# Binder substitutions against a WXG100 family protein

The target is a bacterial protein of the WXG100 family, linked to type VII secretion; the chain used here may be one domain of a longer protein.

Target sequence: MFSGIFKLVFALLEGVVQQIMSQVRVIEDGVTSPLRAIVGQVVSGAWRGDGANRFVDEMSSEVIPLLINIMNINQGYASAIGRSAERMRQAERQATQAAQTLVDVFGQIY

The site is a broad, mostly helical surface. Greasy target residues such as L13, V16, I20, V31, L35, I38, V63, L66, I70, Y77 and I81 form much of it, with polar and charged neighbors including Q23, E58, E62, N74 and R83. A loop, G45 to R48, adds the large ring of W47 at one end.

The binder is a small protein of two long helices joined by a loop.

Starting binder: MKKFKKLKKLNKKVKRGLTKALIDIAKSKVNNRFLKAKFAEVAEGFDSEDDKEIKKKVNAQKKVYERIIRILEDFSEQFEKDLEDKKD

In silico complex, binder last:
């Protein structure tokens, strides 16, 4: 009885988790990794001067750490949603077991 | 002189690609889907974290993306200017 509705909710939550994790991978592969490569090019001398020095400093000390933090936060959200889905699955199992116990008791009396 | 011209071409290509990637991320439905999914909307009653707190954290994340885009655009302009000044 409850399993159909809970199964749909669990599938939705799992889908959201997978989308968040896919998005984290896109940020790493599409932004963070290429930005590190650009910084490496500047460090090896492709761009020199005070502007280049500030670029390396800003990317290394602020921008790249911010991107890493965003990825970590999104991973944390995906983990929190997964924990909530597991708690709901456990509650559904307990409710199903309790309902079966009542059916068994009523069957014995009536 | 050849070295600087080749590097300017590479930088323009990298600048364009990086700017597009960050703009796509900042405008991405990824952040909007995360906002609409709001952790509490789907798992309401099981995770009682404050919905306003979650929304505030997601909005702060969006502002960080917007700041990163502006920073990268400013450095791209400085890079182009530095290349032109040295190759004149």
């Amino acid at each position: 009885m409850f399993s159909g509705i809970f199964k749909l909710v669990f599938a939705l939550l799992e889908g959201v988790v997978q989308q968040i994790m896919s998005q984290v991978r896109v940020i790493e592969d599409g932004v963070t990794s290429p930005l590190r490569a650009i910084v490496g090019q500047v460090v090896s001398g492709a761009w020199r001067g005070d502007g280049a020095n500030r670029f390396v400093d800003e990317m290394s000390s602020e921008v790249i750490p911010l991107l890493i933090n965003i990825m970590n936060i999104n991973q944390g959200y995906a983990s929190a949603i997964g924990r909530s889905a597991e708690r709901m699955r456990q509650a559904e199992r307990q409710a199903t077991q309790a309902a079966q116990t009542l059916v068994d008791v009523f069957g014995q009396i009536y | 002189m050849k070295k600087f011209k080749k590097l300017k071409k590479l930088n323009k290509k990298v600048k364009r690609g990086l700017t597009k990637a960050l703009i796509d991320i900042a405008k991405s439905k990824v952040n909007n889907r995360f906002l609409k999914a709001k952790f509490a909307e789907v798992a309401e009653g099981f995770d009682s974290e404050d919905d306003k707190e979650i929304k505030k954290k997601v909005n702060a994340q969006k502002k960080v993306y917007e700041r990163i885009i502006r920073i990268l655009e400013d450095f791209s302009e400085q890079f182009e200017k530095d290349l032109e000044d040295k190759k004149d």

In the starting design, helix 1 lays L7, V14, A21, I25, F39 and V42 against the target, F46 in the loop meets target M88, and helix 2 contributes a row from V58 to D82. Every structure and binding effect described here comes from computation; none has been measured in a laboratory. "The reference" means the best design so far, which each new design modifies.

## 1. V58M + Q61Y

Put simply, V58M + Q61Y is predicted to make this binder stick to the target less tightly. The reference stays the starting design. Both positions lie early in helix 2, where V58 rests on target Y77 and Q61 on target I70. The model does not settle on a placement for the new side chains, so the contacts cannot say which substitution does the harm, or how.

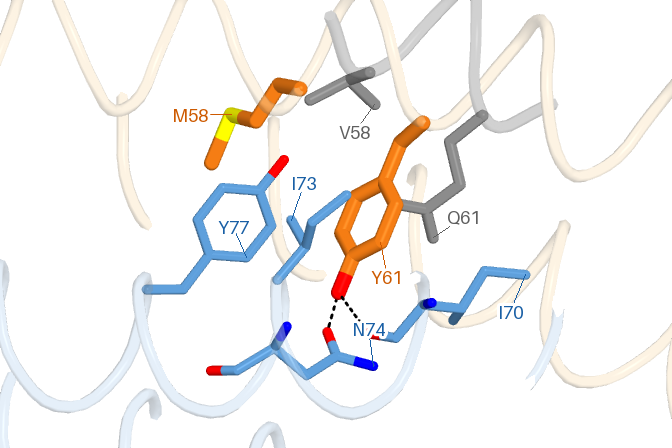
Close-up of V58M and Q61Y near target I70, I73, N74 and Y77, with the old side chains gray, the new ones orange and the target's residues blue. Throughout, dashed lines are the polar contacts of just the one model drawn; the discussion ignores those that don't recur across predictions.

## 2. F39Y + Y65R + Q78R

Comment attached to F39Y + Y65R + Q78R: in the computed comparison, it seems to hurt binding. The reference is unchanged. In it, F39 of helix 1 sits against target I81, while helix 2 places Y65 on target I70 and Q78 on target W47. No reliable placement emerges for the variant. One possible reason is that the substitutions bring polarity or charge to positions facing greasy residues, but the three are not separated.

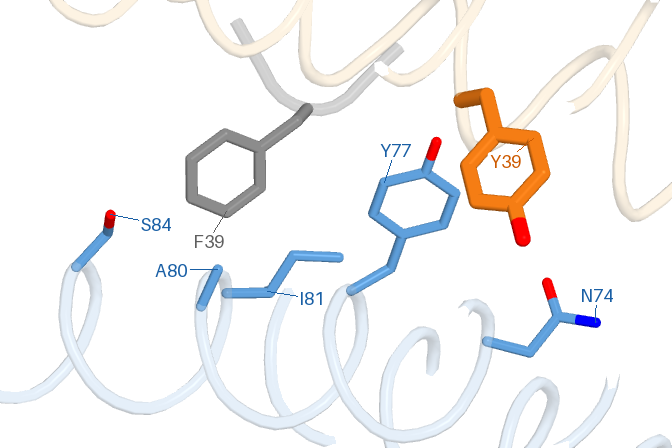
Close-up of F39Y, the variant laid onto the earlier design's pose, with target N74, Y77, A80, I81 and S84.

## 3. V58F

Here's the takeaway for V58F: predicted binding improves. The substitution is carried forward into a new reference. V58 and F58 both pack against target Y77 from helix 2. The likely gain is a larger greasy, aromatic surface offered to that tyrosine. Elsewhere, the backbone of binder S28 and the side chain of binder N31 now hydrogen-bond to target Q23, and binder F39 reaches target L13.

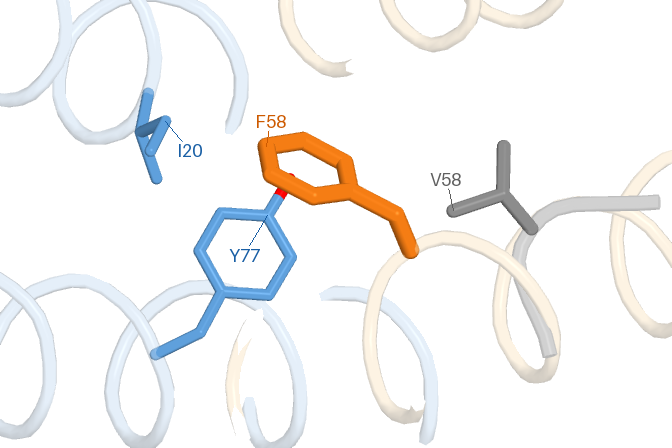
Close-up of V58F with target I20 and Y77.

## 4. R33K + V42I

For the R33K + V42I variant, the predicted binding affinity declines sharply. Neither substitution is kept. Both residues are in helix 1, but only V42 has steady target contacts, with L12 and L13; R33 has none. V42I is a modest enlargement of a greasy side chain and R33K keeps the positive charge, so the size of the drop is surprising. The modelled placement is unreliable, and the contacts leave the result unexplained.

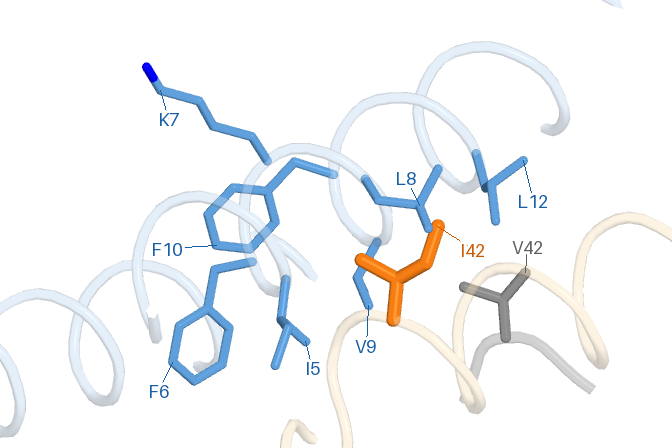
Close-up of V42I, the variant laid onto the earlier design's pose, with target I5, F6, K7, L8, V9, F10 and L12.

## 5. D82L

One would expect the D82L variant, compared with the reference, to bind the target far more weakly. The reference keeps D82. This residue, near the end of helix 2, both hydrogen-bonds to target W47 and packs against it. A leucine side chain is greasy but cannot form a hydrogen bond, and that loss is a plausible cause. The variant's own placement is too uncertain to show what L82 does instead.

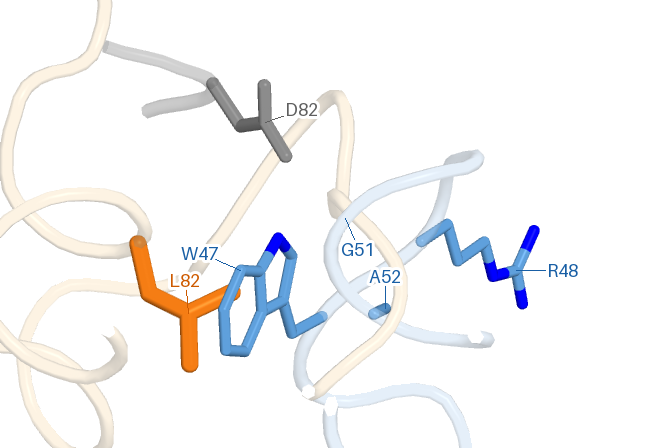
Close-up of D82L, the variant laid onto the earlier design's pose, with target W47, R48, G51 and A52.

## 6. F75H

If F75H were made, binding of this binder to the target would probably be greatly improved, according to the prediction. H75 joins F58 in the new reference. In helix 2, F75 packs on target R54, F55, E58 and M59. H75 still packs on R54 and F55, but now hydrogen-bonds to E58. The inference is that a polar ring suits this mixed patch, where an acidic residue sits beside a greasy one. Some contacts elsewhere are given up, including those of binder I54 with target I81 and binder K57 with target Y77.

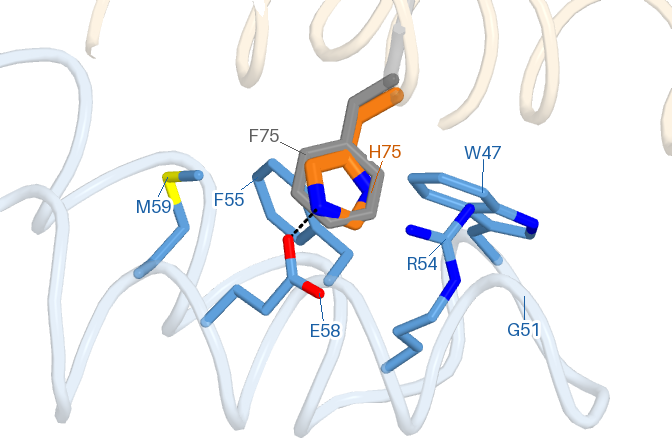
Close-up of F75H with target W47, G51, R54, F55, E58 and M59.

## 7. A21N + I71L

Put simply, A21N + I71L is predicted to make this binder stick to the target much less tightly. The reference stands. A21, in helix 1, packs on target L35; N21 instead uses its side chain to hydrogen-bond to the backbone of target G30. In helix 2, I71 packs on target E62 and V63, whereas L71 makes only marginal contact there and with E58. The pose also shifts. A polar amide may suit the greasy ground near L35 poorly, but the pair leaves the blame undivided.

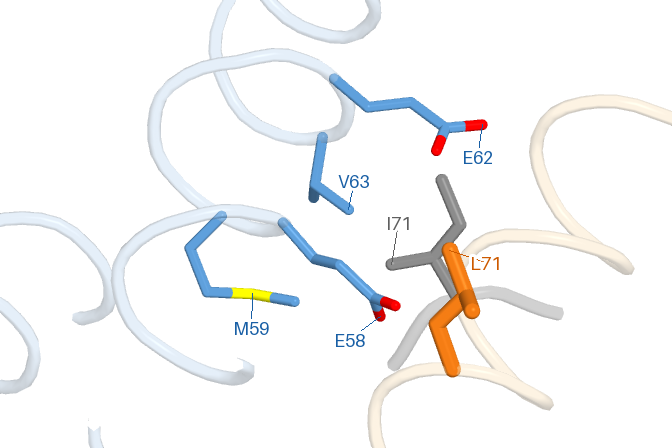
Close-up of I71L with target E58, M59, E62 and V63.

## 8. L35T

Comment attached to L35T: it seems to hurt binding badly, as modelled. The reference keeps binder L35, which sits in helix 1 and packs on target Q19 and I20. T35 is smaller and more polar, and it only grazes target V16. The likely cost is the loss of greasy contact in the middle of the helix. The whole pose shifts too, and binder L10, L18 and A21 lose contacts with target A46, F55 and L35 respectively.

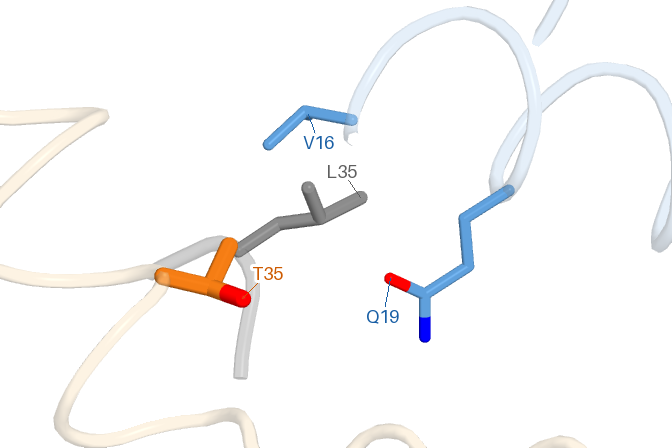
Close-up of L35T, the old binder laid onto the new pose, with target V16 and Q19.

## 9. F34L + R67M

Here's the takeaway for F34L + R67M: predicted binding deteriorates. Neither substitution is carried forward. F34, in helix 1, has only slight contact with target Q19, and L34 has no steady contact at all. In helix 2, R67 forms a salt bridge with target E62; M67 packs on target L66 instead. Giving up a pairing of opposite charges is a reasonable suspect, though the two substitutions are tested together.

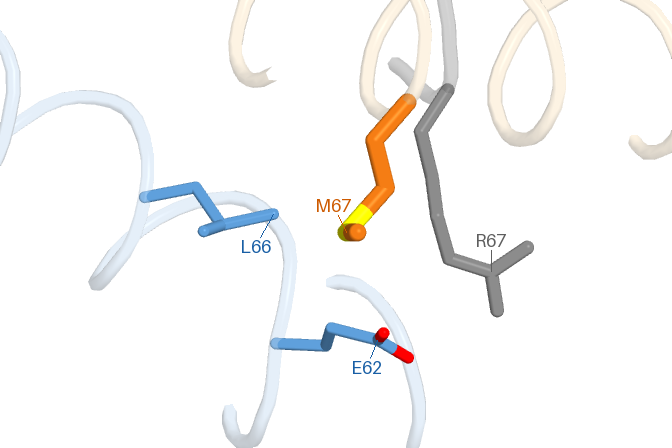
Close-up of R67M with target E62 and L66.

## 10. A21L + F34E

For the A21L + F34E variant, the predicted binding affinity declines. The reference is retained. L21 covers more of the target than A21 does, touching V31 and I38 as well as L35. E34 loses the faint contact that F34 has with target Q19. Nearby in helix 1, D24 no longer packs on target G30, nor K38 on target V16, while the backbones of binder K57 and F58 gain hydrogen bonds to target Y77. This mixture of gains and losses does not clearly explain the decline.

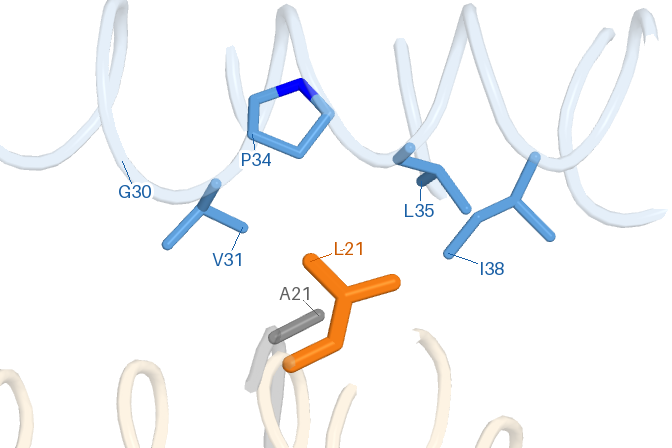
Close-up of A21L with target G30, V31, P34, L35 and I38.

## 11. G17F + Q61N

One would expect the G17F + Q61N variant, compared with the reference, to bind the target about as tightly. The reference does not change. G17, in helix 1, only brushes target I38, while F17 packs on target P34, L35 and I38. In helix 2, N61 keeps the packing on target I73 and the hydrogen bond to N74, but loses Q61's contacts with I70. Other helix 1 contacts rearrange: binder L7 and V14 reach target W47, while L18 leaves target F55. The gains and losses may roughly cancel.

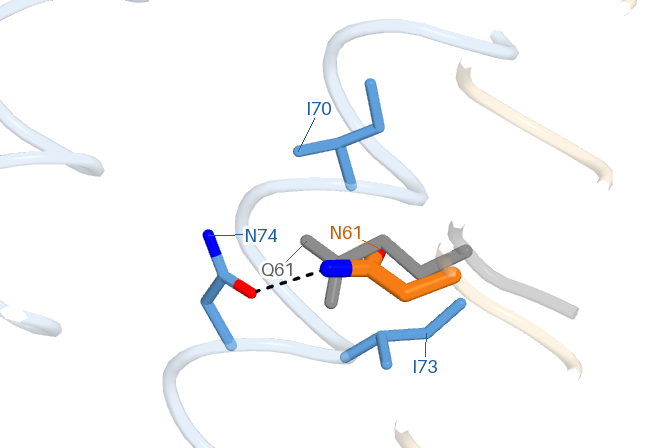
Close-up of Q61N with target I70, I73 and N74.

## 12. D24N + R67G

If D24N + R67G were made, binding of this binder to the target would probably be compromised, by the model's estimate. The reference retains D24 and R67. N24, in helix 1, still packs on target G30 and adds a side-chain hydrogen bond to that residue's backbone. In helix 2, G67 has no side chain with which to replace R67's salt bridge to target E62. That lost charge pairing is the more evident weakness, though the pair does not isolate it.

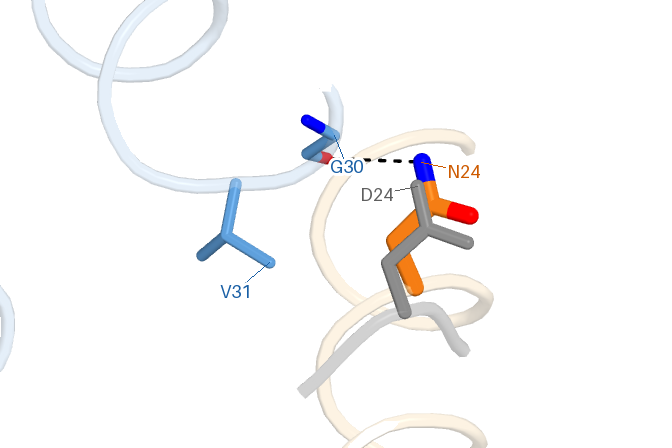
Close-up of D24N with target G30 and V31.

## 13. I71E

Put simply, I71E is predicted to make this binder stick to the target far less tightly. The reference keeps I71, whose greasy side chain packs on target E62 and V63 from helix 2. E71 has only a faint contact with target Q23, and the binder adopts a different pose. The likely problem is a negative charge placed where the target offers a greasy valine and another negative charge.

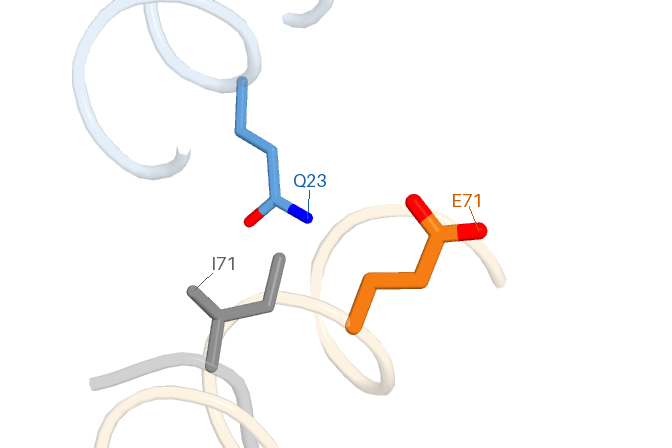
Close-up of I71E, the old binder laid onto the new pose, with target Q23.

## 14. D50E + F58M

Comment attached to D50E + F58M: it seems to matter little for binding, in the computed comparison. The reference keeps D50 and F58. At the start of helix 2, D50 and E50 carry the same charge and both just touch target R83. M58 keeps F58's packing on target Y77 and adds I73. A plausible reading is that a long, greasy side chain can also serve at position 58, even without an aromatic ring.

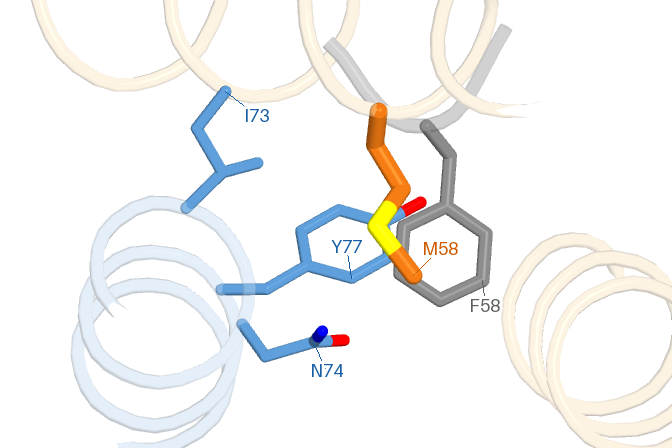
Close-up of F58M with target I73, N74 and Y77.

## 15. L7Y + N32Q

Here's the takeaway for L7Y + N32Q: predicted binding improves. Both substitutions enter the new reference, beside F58 and H75. Near the start of helix 1, L7 packs on target A46; Y7 covers both G45 and A46. Farther along, Q32 keeps the same light touch on target Q23 and N74 that N32 has. The larger tyrosine may account for some of the gain, but the two are not tested apart. Binder Q61 and Y65 lose hydrogen bonds to target I70's backbone and Q23, respectively.

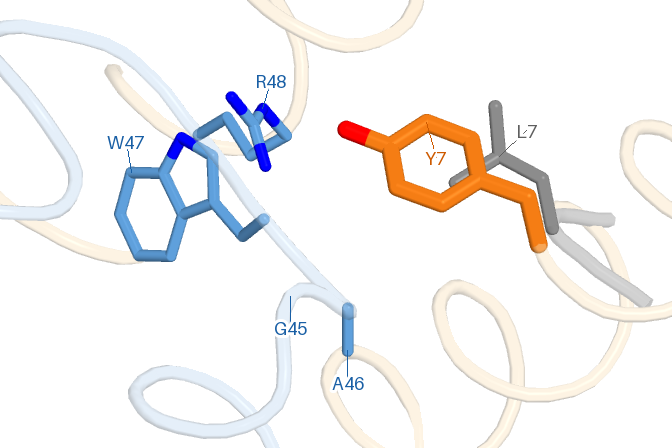
Close-up of L7Y with target G45, A46, W47 and R48.

## 16. G17L

For the G17L variant, the predicted binding affinity declines steeply. The reference keeps G17, which has just a slight contact with target I38 from helix 1. No dependable placement emerges for L17. Size alone is not a satisfying explanation, because the larger F17, paired with Q61N, leaves predicted binding about level. The contacts do not resolve the difference.

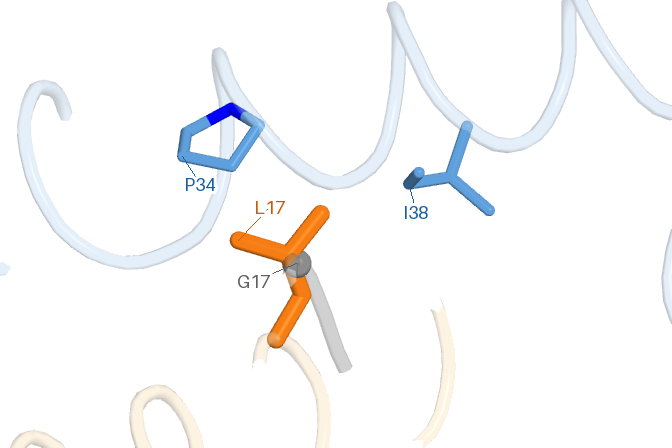
Close-up of G17L with target P34 and I38.

## 17. L10S + F39I + K86D

One would expect the L10S + F39I + K86D variant, compared with the reference, to bind the target more tightly. All three substitutions are carried forward. In helix 1, S10 still packs on target A46 as L10 does. I39 keeps F39's contacts with target V16, Y77 and I81, gives up L13 and gains I20. Position 86, near the end of helix 2, has no steady target contact before or after. Isoleucine plausibly suits position 39 because it stays greasy among greasy neighbors, but the trio does not show which substitution brings the gain. Binder Y65 also regains its hydrogen bond to target Q23.

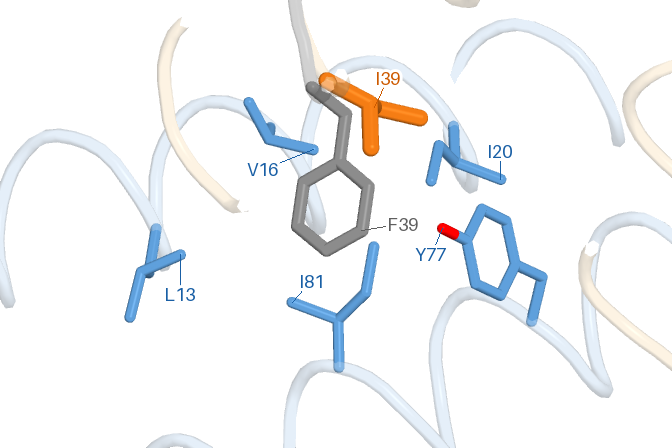
Close-up of F39I with target L13, V16, I20, Y77 and I81.

## 18. Y65F

If Y65F were made, binding of this binder to the target would probably be almost untouched, the prediction suggests. The reference keeps Y65, which packs on target I70 from helix 2 and hydrogen-bonds to target Q23. F65 lacks the hydroxyl and loses that hydrogen bond, but keeps I70 and adds packing on I27. The extra greasy contact may offset the lost polar one.

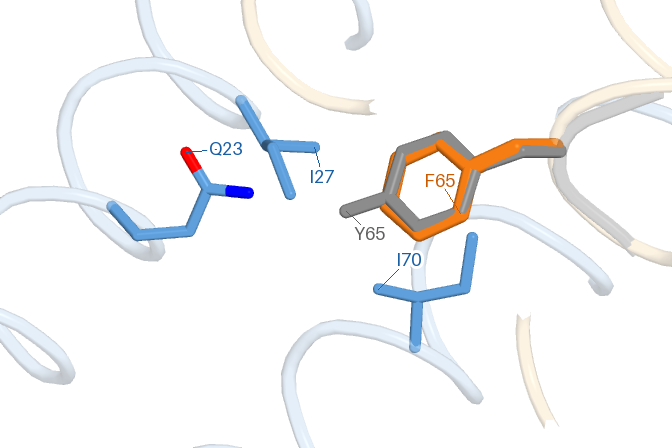
Close-up of Y65F with target Q23, I27 and I70.

## 19. A21L + S28A

Put simply, A21L + S28A is predicted to make this binder stick to the target about as tightly as before. The reference remains as it is. In helix 1, L21 keeps A21's packing on target V31 and L35 and adds I38. A28 loses the side-chain hydrogen bond that S28 makes to target Q23, but the one from its backbone remains. Binder D24 and K38 also lose their packing on target G30 and V16. More greasy contact in one place may balance what is lost in others.

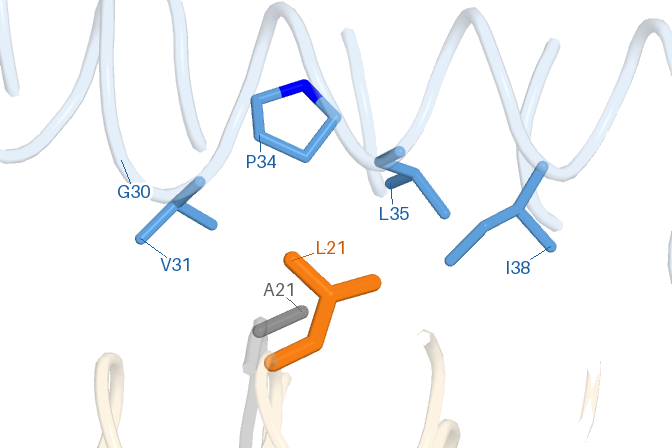
Close-up of A21L with target G30, V31, P34, L35 and I38.

## The best design

The best design is the one reached with L10S + F39I + K86D. Relative to the start it carries L7Y, L10S, N32Q, F39I, V58F, F75H and K86D, and its predicted binding is far better.

Final binder: MKKFKKYKKSNKKVKRGLTKALIDIAKSKVNQRFLKAKIAEVAEGFDSEDDKEIKKKFNAQKKVYERIIRILEDHSEQFEKDLEDDKD

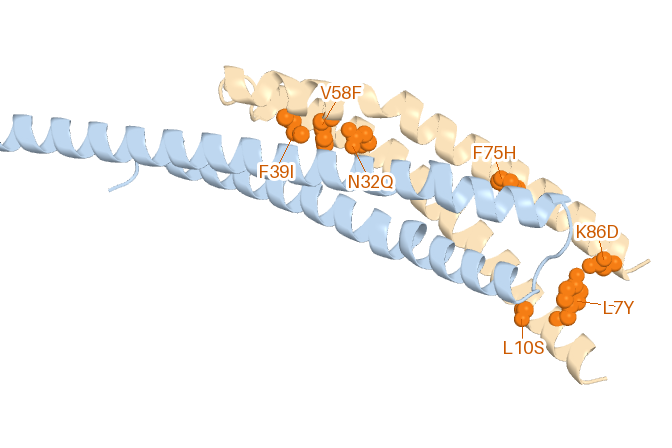
The whole final complex, with the target pale blue, the binder pale orange and the side chains that differ from the start shown as orange spheres.

## What this target wants from a binder

The predictions favor a helix 1 that stays greasy where it crosses the target's greasy surface. Binder L35 is the clearest case: shortening it to threonine alone costs a great deal. Position 39 works with isoleucine or phenylalanine, while tyrosine appears only in a weaker combination. V42 is best left alone, since V42I belongs to a poor pair, though its own effect is unknown. A21 can remain small: leucine gives no predicted gain in either pairing, and asparagine appears in a much weaker one. G17 calls for caution, because leucine alone is very costly while phenylalanine, in a pair, is tolerated.

Near target A46, tyrosine at position 7 and serine at position 10 both belong to improved combinations, without separate proof for either.

On helix 2, the predictions favor a large greasy side chain at position 58 against target Y77. Phenylalanine helps by itself, and methionine holds level in one pair but appears in a weaker one with Q61Y. I71 should stay greasy and uncharged: glutamate alone is very damaging, and even leucine appears in a poor pair. Position 65 accepts tyrosine or phenylalanine, while arginine there is part of a weaker trio.

Polar groups pay off where the target offers a partner. Histidine at position 75, beside target E58, brings a large predicted gain on its own, and D82 should be kept for target W47. R67, facing target E62, also looks worth keeping, since both combinations that remove it are weaker, though neither isolates its role.

What to avoid, then, is charge against the greasy surface, loss of a well-matched polar contact, and the assumption that more contact always means tighter predicted binding.